Designing a minibinder against an IS3 family transposase

The target is an IS3 family transposase from Clostridia, possibly just one domain of it.

Target sequence: MDRPDQAWSIDITYIKMGRSHMYLTAIIDWYSSFIVGYELSDTLDTAPVLAAVTNAMEQYGNPEIINSDQGSQFTSNDYIEFLKAKNIRQSMDEKARWVDNVVIERWFRSLKTELIYINEYSNPRELRQQIGGYIKDYNNERPHQALGYKLPVQVYQTKSVCNAA

Starting binder: QNYYYLEEYIEEAKEALEELEKILEGFDDDEAKEKAEEFKNIFENGNEEEKVKIVMEVFDFYDYYRIRLKKLQ

Modelled complex:
């Protein structure tokens, strides 16, 4: 990948909430590691996935490709038809070629080890607020060695400079 | 060109599980020990698809107990 918004990765992780789970859908721009969208839900359905993608596109524009694993939400007709209607290419990992999805999975691990497992949350609203704050800090204030110690937002914003030329 | 990282990721998960098993030897948590044995059995006897399915669960399991045990110290 050689520019922002060329490919996004989307995935879902679960977060324990007492005896049940909350489900976090997140979308990462592969080139910049910038989180372009997320949705926290109490259901593991296609609707929260579509909400996350819609909100990301409204705020940041459309990618060329969205990559995912072969989960039921990403193989559903609703999701496939949504991407086709937007003229976005759908890519899905094979088990031997899921290197692209590892970026979002490593980000989930960072979220869990840096926020979820070291803090307390008592209800879904507090969890949503904490996740939102984490994403804002991650995007805007976290240097990445792989990016030459630049921030995700700095690398993501290069799309405006390239397009202006 | 992107390489396949699947085998490397599986090996990282196996290493994390081995580290956690050592930690659990000094900790009285039968549920955690049973879960670790289940993952170990899948890595030893499962096919590649079964191993891939548990990679992220193993990391999550390792991270949870590693951080919990740090808090107890």
């Amino acid at each position: 990948m050689d520019r922002p918004d060329q490919a996004w990765s989307i995935d879902i992780t679960y977060i324990k909430m007492g005896r049940s789970h909350m489900y976090l859908t997140a979308i990462i721009d592969w080139y910049s590691s910038f989180i372009v969208g997320y949705e926290l839900s109490d259901t593991l359905d296609t609707a929260p996935v579509l909400a996350a993608v819609t909100n990301a596109m409204e705020q940041y524009g459309n990618p060329e490709i969205i990559n995912s694993d072969q989960g039921s939400q990403f193989t559903s007709n609703d999701y496939i038809e949504f991407l086709k209607a937007k003229n976005i290419r759908q890519s899905m990992d094979e088990k031997a070629r899921w290197v692209d999805n590892v970026v979002i999975e490593r980000w989930f691990r960072s979220l869990k080890t840096e926020l979820i497992y070291i803090n307390e949350y008592s209800n879904p609203r507090e969890l949503r607020q904490q996740i939102g704050g984490y994403i804002k800090d991650y995007n805007n204030e976290r240097p990445h060695q792989a990016l030459g110690y630049k921030l995700p937002v700095q690398v993501y914003q290069t799309k405006s400079v390239c397009n202006a030329a | 060109q992107n390489y396949y990282y699947l085998e490397e990721y599986i090996e990282e998960a196996k290493e994390a599980l081995e580290e956690l098993e050592k930690i659990l030897e000094g900790f009285d948590d039968d549920e955690a020990k049973e879960k670790a044995e289940e993952f170990k059995n899948i890595f030893e006897n499962g096919n590649e698809e079964e191993k891939v399915k548990i990679v992220m669960e193993v990391f999550d399991f390792y991270d949870y107990y590693r951080i919990r045990l740090k808090k107890l110290q």

All structures and binding changes here come from computed predictions of each variant's interface, not from measurements.

Problem: Design 1 changes the binder's tyrosine 9 to phenylalanine, glutamate 12 to lysine, valine 52 to asparagine and valine 55 to alanine. Tyr9 and both valines touch target Trp98, and Tyr9 also meets Val102. How does it fare?

Solution: Predicted binding is weaker, with no reliable pose, so the starting binder stays. Stripping nonpolar surface from around Trp98 may be responsible.

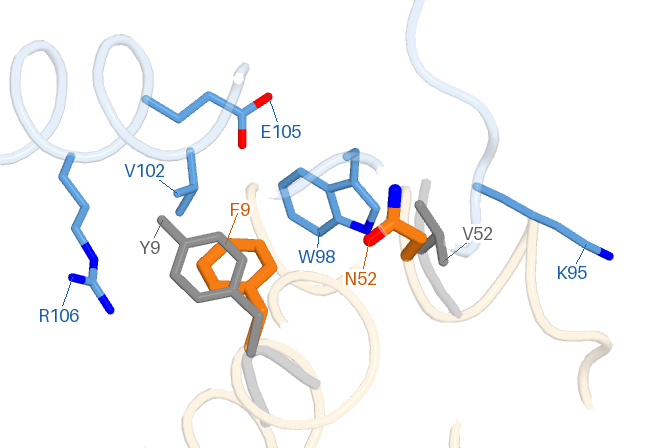
Mutations at 9 and 52 overlaid on the earlier pose near target Trp98 and Val102, with old side chains gray, new ones orange and target residues blue. Each close-up shows one of several predicted models, with close polar atoms joined by dashes; only those that persist from model to model count as bonds in the text.

Problem: Design 2 changes methionine 56 to tryptophan and phenylalanine 59 to glutamine. In the binder's third helix, these lie against target Glu105 and Arg109, respectively. What happens?

Solution: The pair is predicted to boost binding greatly and becomes the running best. Trp56 spans target Trp98, Val102, Glu105 and Arg106, while Gln59 hydrogen-bonds to Arg109. A broader ring and a polar partner for arginine could both contribute.

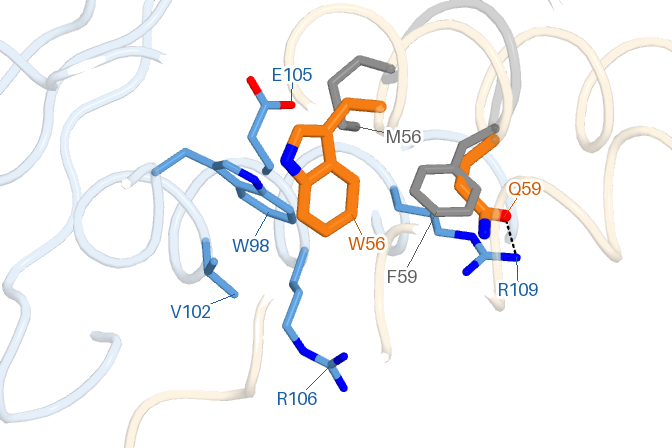
Trp56 and Gln59 with target Trp98, Val102, Glu105, Arg106 and Arg109.

Problem: Design 3 returns tryptophan 56 to methionine and changes aspartate 63 to tyrosine. Besides Trp56's broad contact, this involves Asp63's salt bridge to target Arg109. What follows?

Solution: The modelled interaction gets much weaker, and its pose is uncertain. Losing the ring, the charge pair or both could explain it.

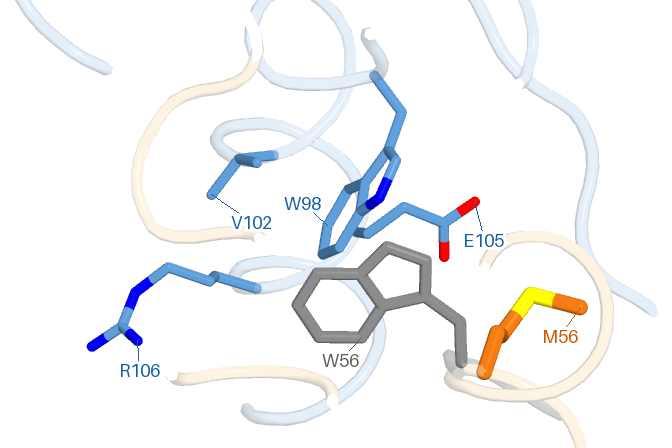
Met56 overlaid on the earlier pose near target Trp98 and Arg106.

Problem: Design 4 changes leucine 6 to tyrosine and aspartate 63 to glutamate. Leu6, in the first helix, touches target Trp98, while Asp63 meets Arg109, Thr113 and Tyr117. How does binding respond?

Solution: The mutations are predicted to impair binding. Both new residues keep the old partners, salt bridge included, so the contacts leave the decline unexplained.

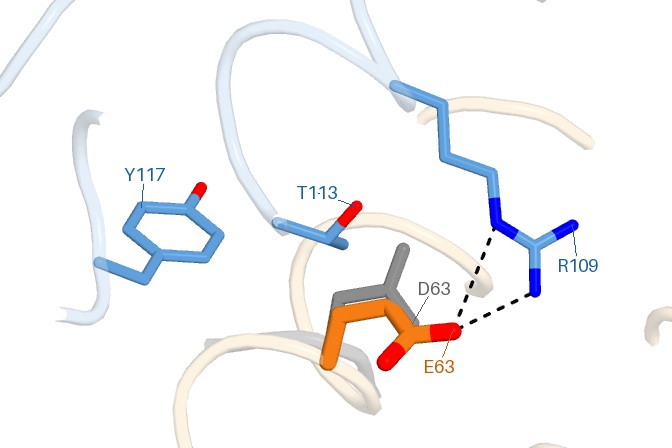
Glu63 with target Arg109, Thr113 and Tyr117.

Problem: Design 5 changes valine 52 to isoleucine and lysine 53 to arginine. Only Val52 steadily touches the target, at Trp98. What is the effect?

Solution: Predicted binding is about the same, and the running best stands. Ile52 still meets Trp98, as expected of a similar side chain, though Trp56 loses target Arg106.

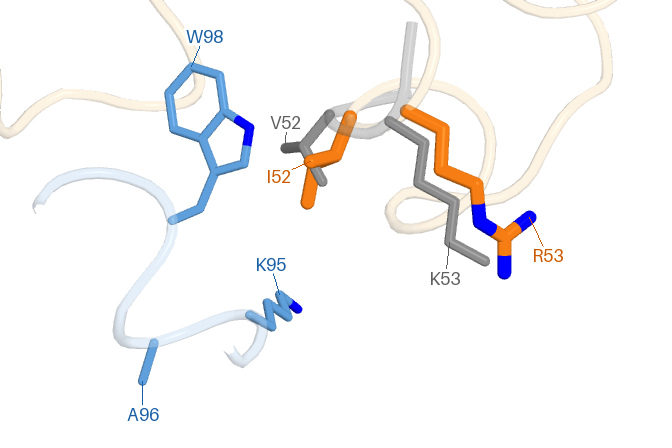
Ile52 and Arg53 with target Lys95, Ala96 and Trp98.

Problem: Design 6 changes asparagine 2 to glutamine, leucine 17 to alanine, glutamate 25 to lysine and glycine 26 to tyrosine. None of these first-helix residues has a steady target contact in the running best. What results?

Solution: The set is predicted to stabilize the complex and is carried forward. Gln2 reaches target Val99, perhaps through its extra length, while binder Val55 leaves Trp98. The other mutations could act indirectly.

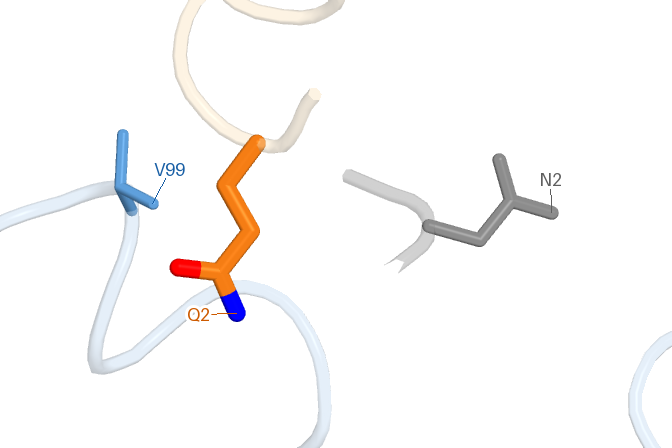
Gln2 beside target Val99, with the old binder overlaid on the new pose.

Problem: Design 7 changes tyrosine 3 to phenylalanine and tyrosine 9 to serine. Tyr3 has no steady partner, while Tyr9 rests on target Trp98 and Val102. How does it compare?

Solution: The pair is predicted to diminish binding. Ser9 keeps Trp98 but loses Val102, suggesting that it is too small to replace the ring.

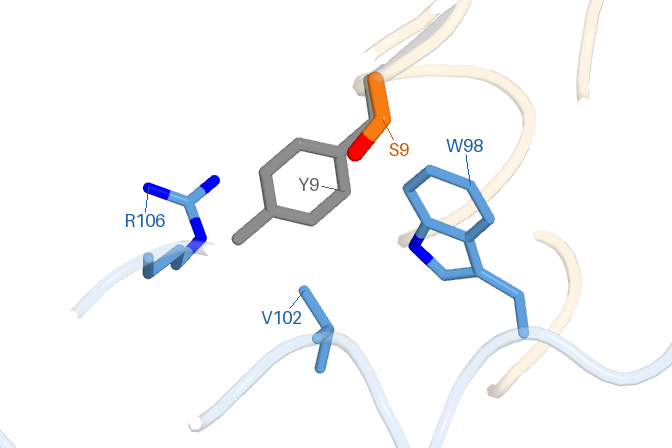
Ser9 with target Trp98, Val102 and Arg106.

Problem: Design 8 changes tyrosine 3 to glutamine and leucine 6 to glutamate. Of the two, only Leu6 touches the target, at Trp98. What does the model show?

Solution: Predicted binding is essentially unchanged, and neither mutation is kept. Glu6 still lies against Trp98, perhaps using its nonpolar stem.

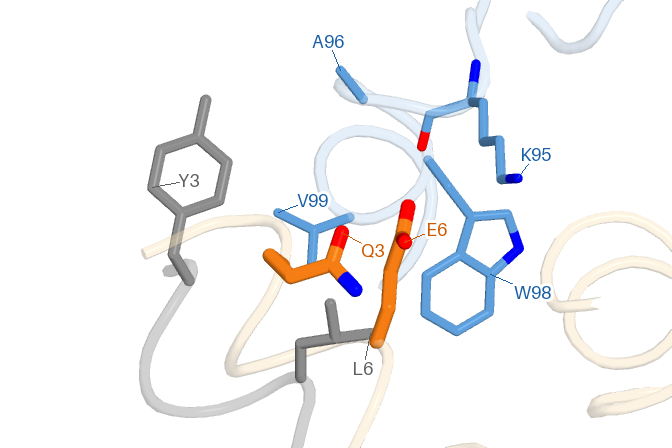
Glu6 and Gln3 with target Lys95, Trp98 and Val99.

Problem: Design 9 changes aspartate 60 to tyrosine and tyrosine 64 to histidine. Asp60 forms a salt bridge with target Lys112 and a hydrogen bond with Tyr117, which Tyr64 also touches. What happens?

Solution: Predicted binding is far weaker, with no dependable pose. Tyrosine cannot balance the lysine's charge, and histidine probably covers Tyr117 less well.

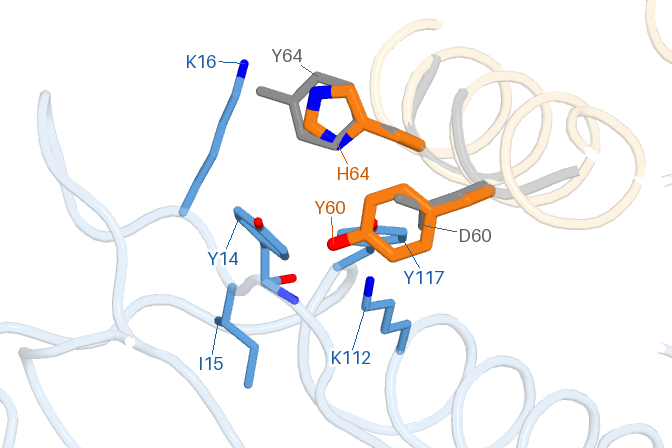
Tyr60 and His64 overlaid on the earlier pose near target Lys112 and Tyr117.

Problem: Design 10 changes aspartate 63 to isoleucine and isoleucine 67 to glutamate. Asp63 pairs with target Arg109, and Ile67 nestles against Thr113, Tyr117 and Ile118. How does the complex respond?

Solution: The mutations are predicted to destabilize it severely, leaving the pose unresolved. They remove arginine's charged partner and put a charge on a largely nonpolar patch, both plausible costs.

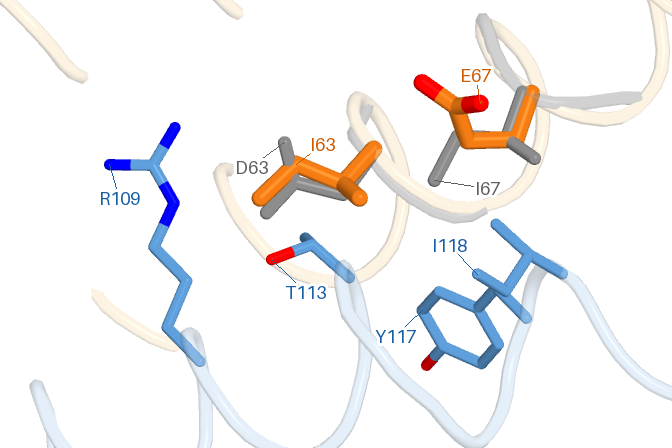
Ile63 and Glu67 overlaid on the earlier pose near target Arg109 and Ile118.

Problem: Design 11 changes arginine 66 to glutamine and lysine 71 to tryptophan. Arg66 sits near the like-charged target Arg109, while Lys71 touches Ile118 and hydrogen-bonds to Tyr117's backbone. What is the net effect?

Solution: The modelled interaction gets weaker. The like-charge contact disappears, but Trp71 only grazes Tyr117 and Ile118. Losing lysine's hydrogen bond may outweigh any relief from repulsion.

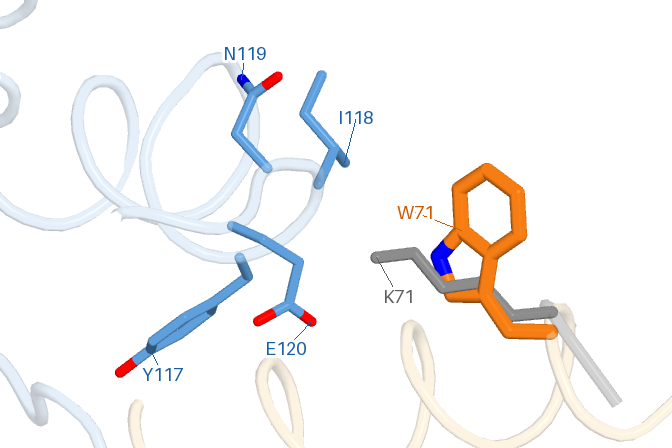
Trp71 with target Tyr117, Ile118 and Asn119.

Problem: Design 12 changes leucine 6 to methionine and alanine 16 to serine. Leu6 touches target Trp98, and Ala16 has no steady partner. How does it fare?

Solution: Predicted binding is stronger, making this the running best. Met6 meets target Lys95 as well as Trp98, and binder Val55 regains Trp98, although Glu12 loses a salt bridge to target Arg109. Methionine's flexibility may help it fit.

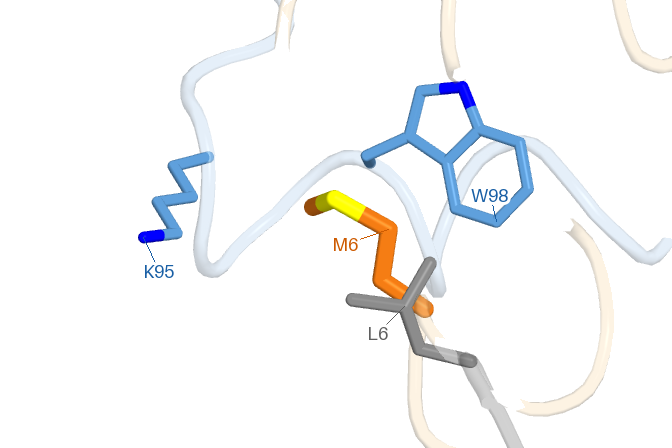
Met6 with target Lys95 and Trp98.

Problem: Design 13 changes aspartate 60 to histidine and tyrosine 64 to arginine. Both old residues engage target Tyr117, and Asp60 pairs with Lys112. What follows?

Solution: The pair is predicted to impair binding sharply, and no convincing pose emerges. As in design 9, losing the salt bridge and the tyrosine ring is the likely cost.

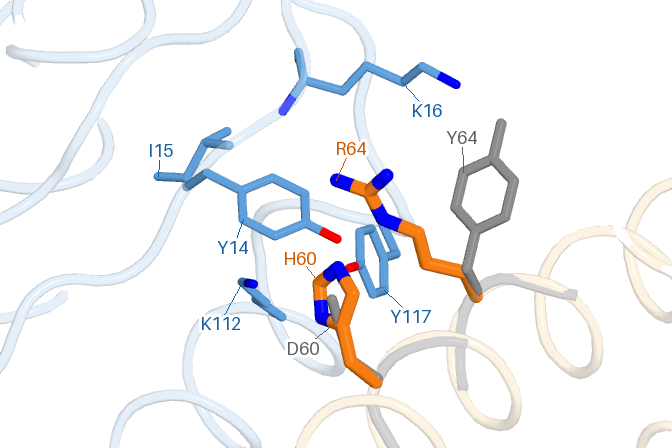
His60 and Arg64 overlaid on the earlier pose near target Lys112 and Tyr117.

Problem: Design 14 changes glutamate 48 to serine and aspartate 63 to asparagine. The old residues form salt bridges with target Lys95 and Arg109, respectively. What results?

Solution: Predicted binding is much weaker, and the pose is in doubt. Asparagine resembles aspartate in shape, suggesting that charge matters at one or both sites.

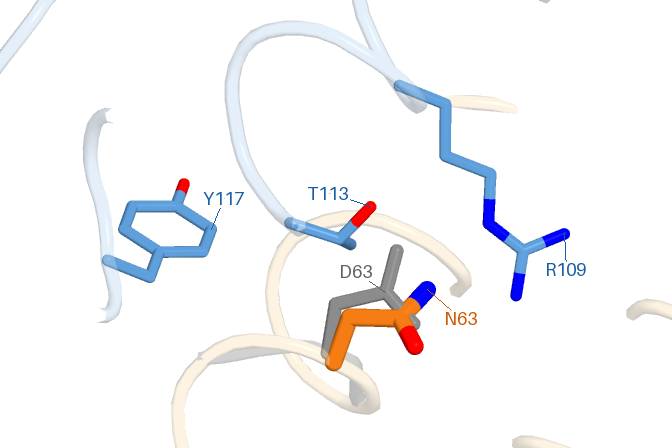
Asn63 overlaid on the earlier pose near target Arg109, Thr113 and Tyr117.

Problem: Design 15 changes tryptophan 56 to valine and lysine 71 to glutamate. Trp56 covers the target from Trp98 to Arg106, and Lys71 bonds to Tyr117's backbone. What is the effect?

Solution: The mutations are predicted to diminish binding greatly, with no trustworthy pose. Valine probably cannot fill the ring's space, and glutamate cannot donate lysine's hydrogen bond.

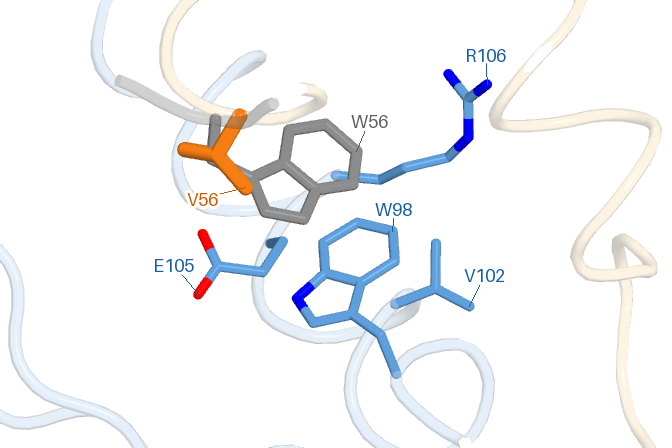
Val56 with target Trp98, Val102, Glu105 and Arg106.

Problem: Design 16 changes tyrosine 3 to glutamine and tyrosine 5 to isoleucine. Neither tyrosine steadily touches the target. How does it compare?

Solution: The pair is predicted to improve binding and is kept. Ile5 settles against target Val99, while Gln3 finds no partner. The new nonpolar contact is the likelier cause, since Gln3 also appears in the neutral design 8.

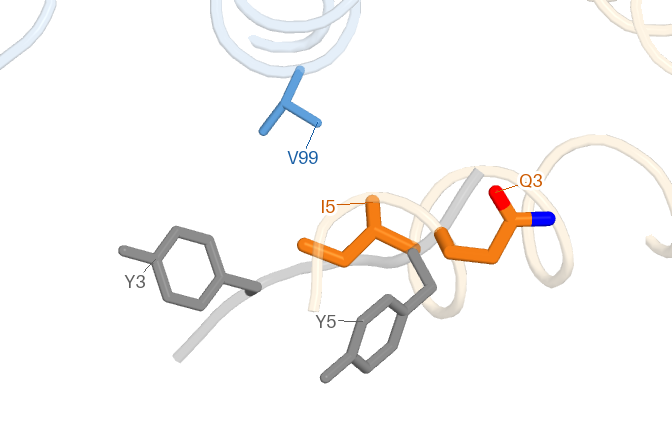
Ile5 and Gln3 with target Val99.

The best overall is design 16, which also carries the mutations of designs 2, 6 and 12. Its predicted binding is far stronger than the starting binder's, and its modelled interface is confident.

Final binder: QQQYIMEEYIEEAKESAEELEKILKYFDDDEAKEKAEEFKNIFENGNEEEKVKIVWEVQDFYDYYRIRLKKLQ

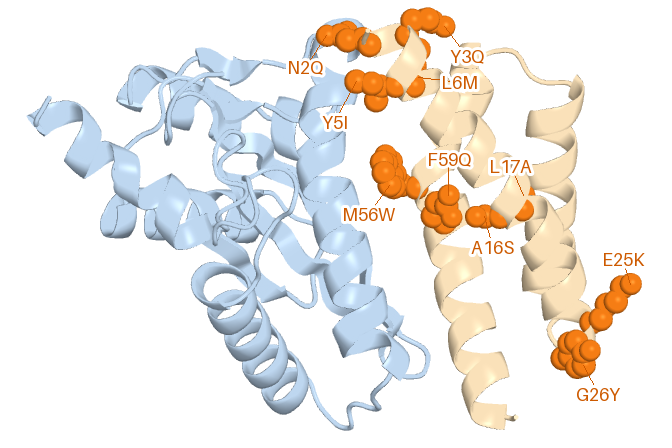
The final complex, with the target pale blue, the binder pale orange and side chains that differ from the start as orange spheres.

The predictions favor covering the target's helical Trp98, Val99 and Val102 with mostly nonpolar side chains: binder Ile5, Met6, Tyr9, Val52 and a large ring at 56. They favor aspartates at binder positions 60 and 63 for target Lys112 and Arg109, with Gln59 as another partner for the arginine. Around target Tyr117 and Ile118, they favor binder Tyr64 and Ile67, with Lys71 donating hydrogen bonds to the backbone.

Because the mutations come in groups, individual roles remain inferences. Still, the predictions argue against shrinking binder residues 9 or 56, replacing either aspartate, putting a charge at 67 or giving up Lys71.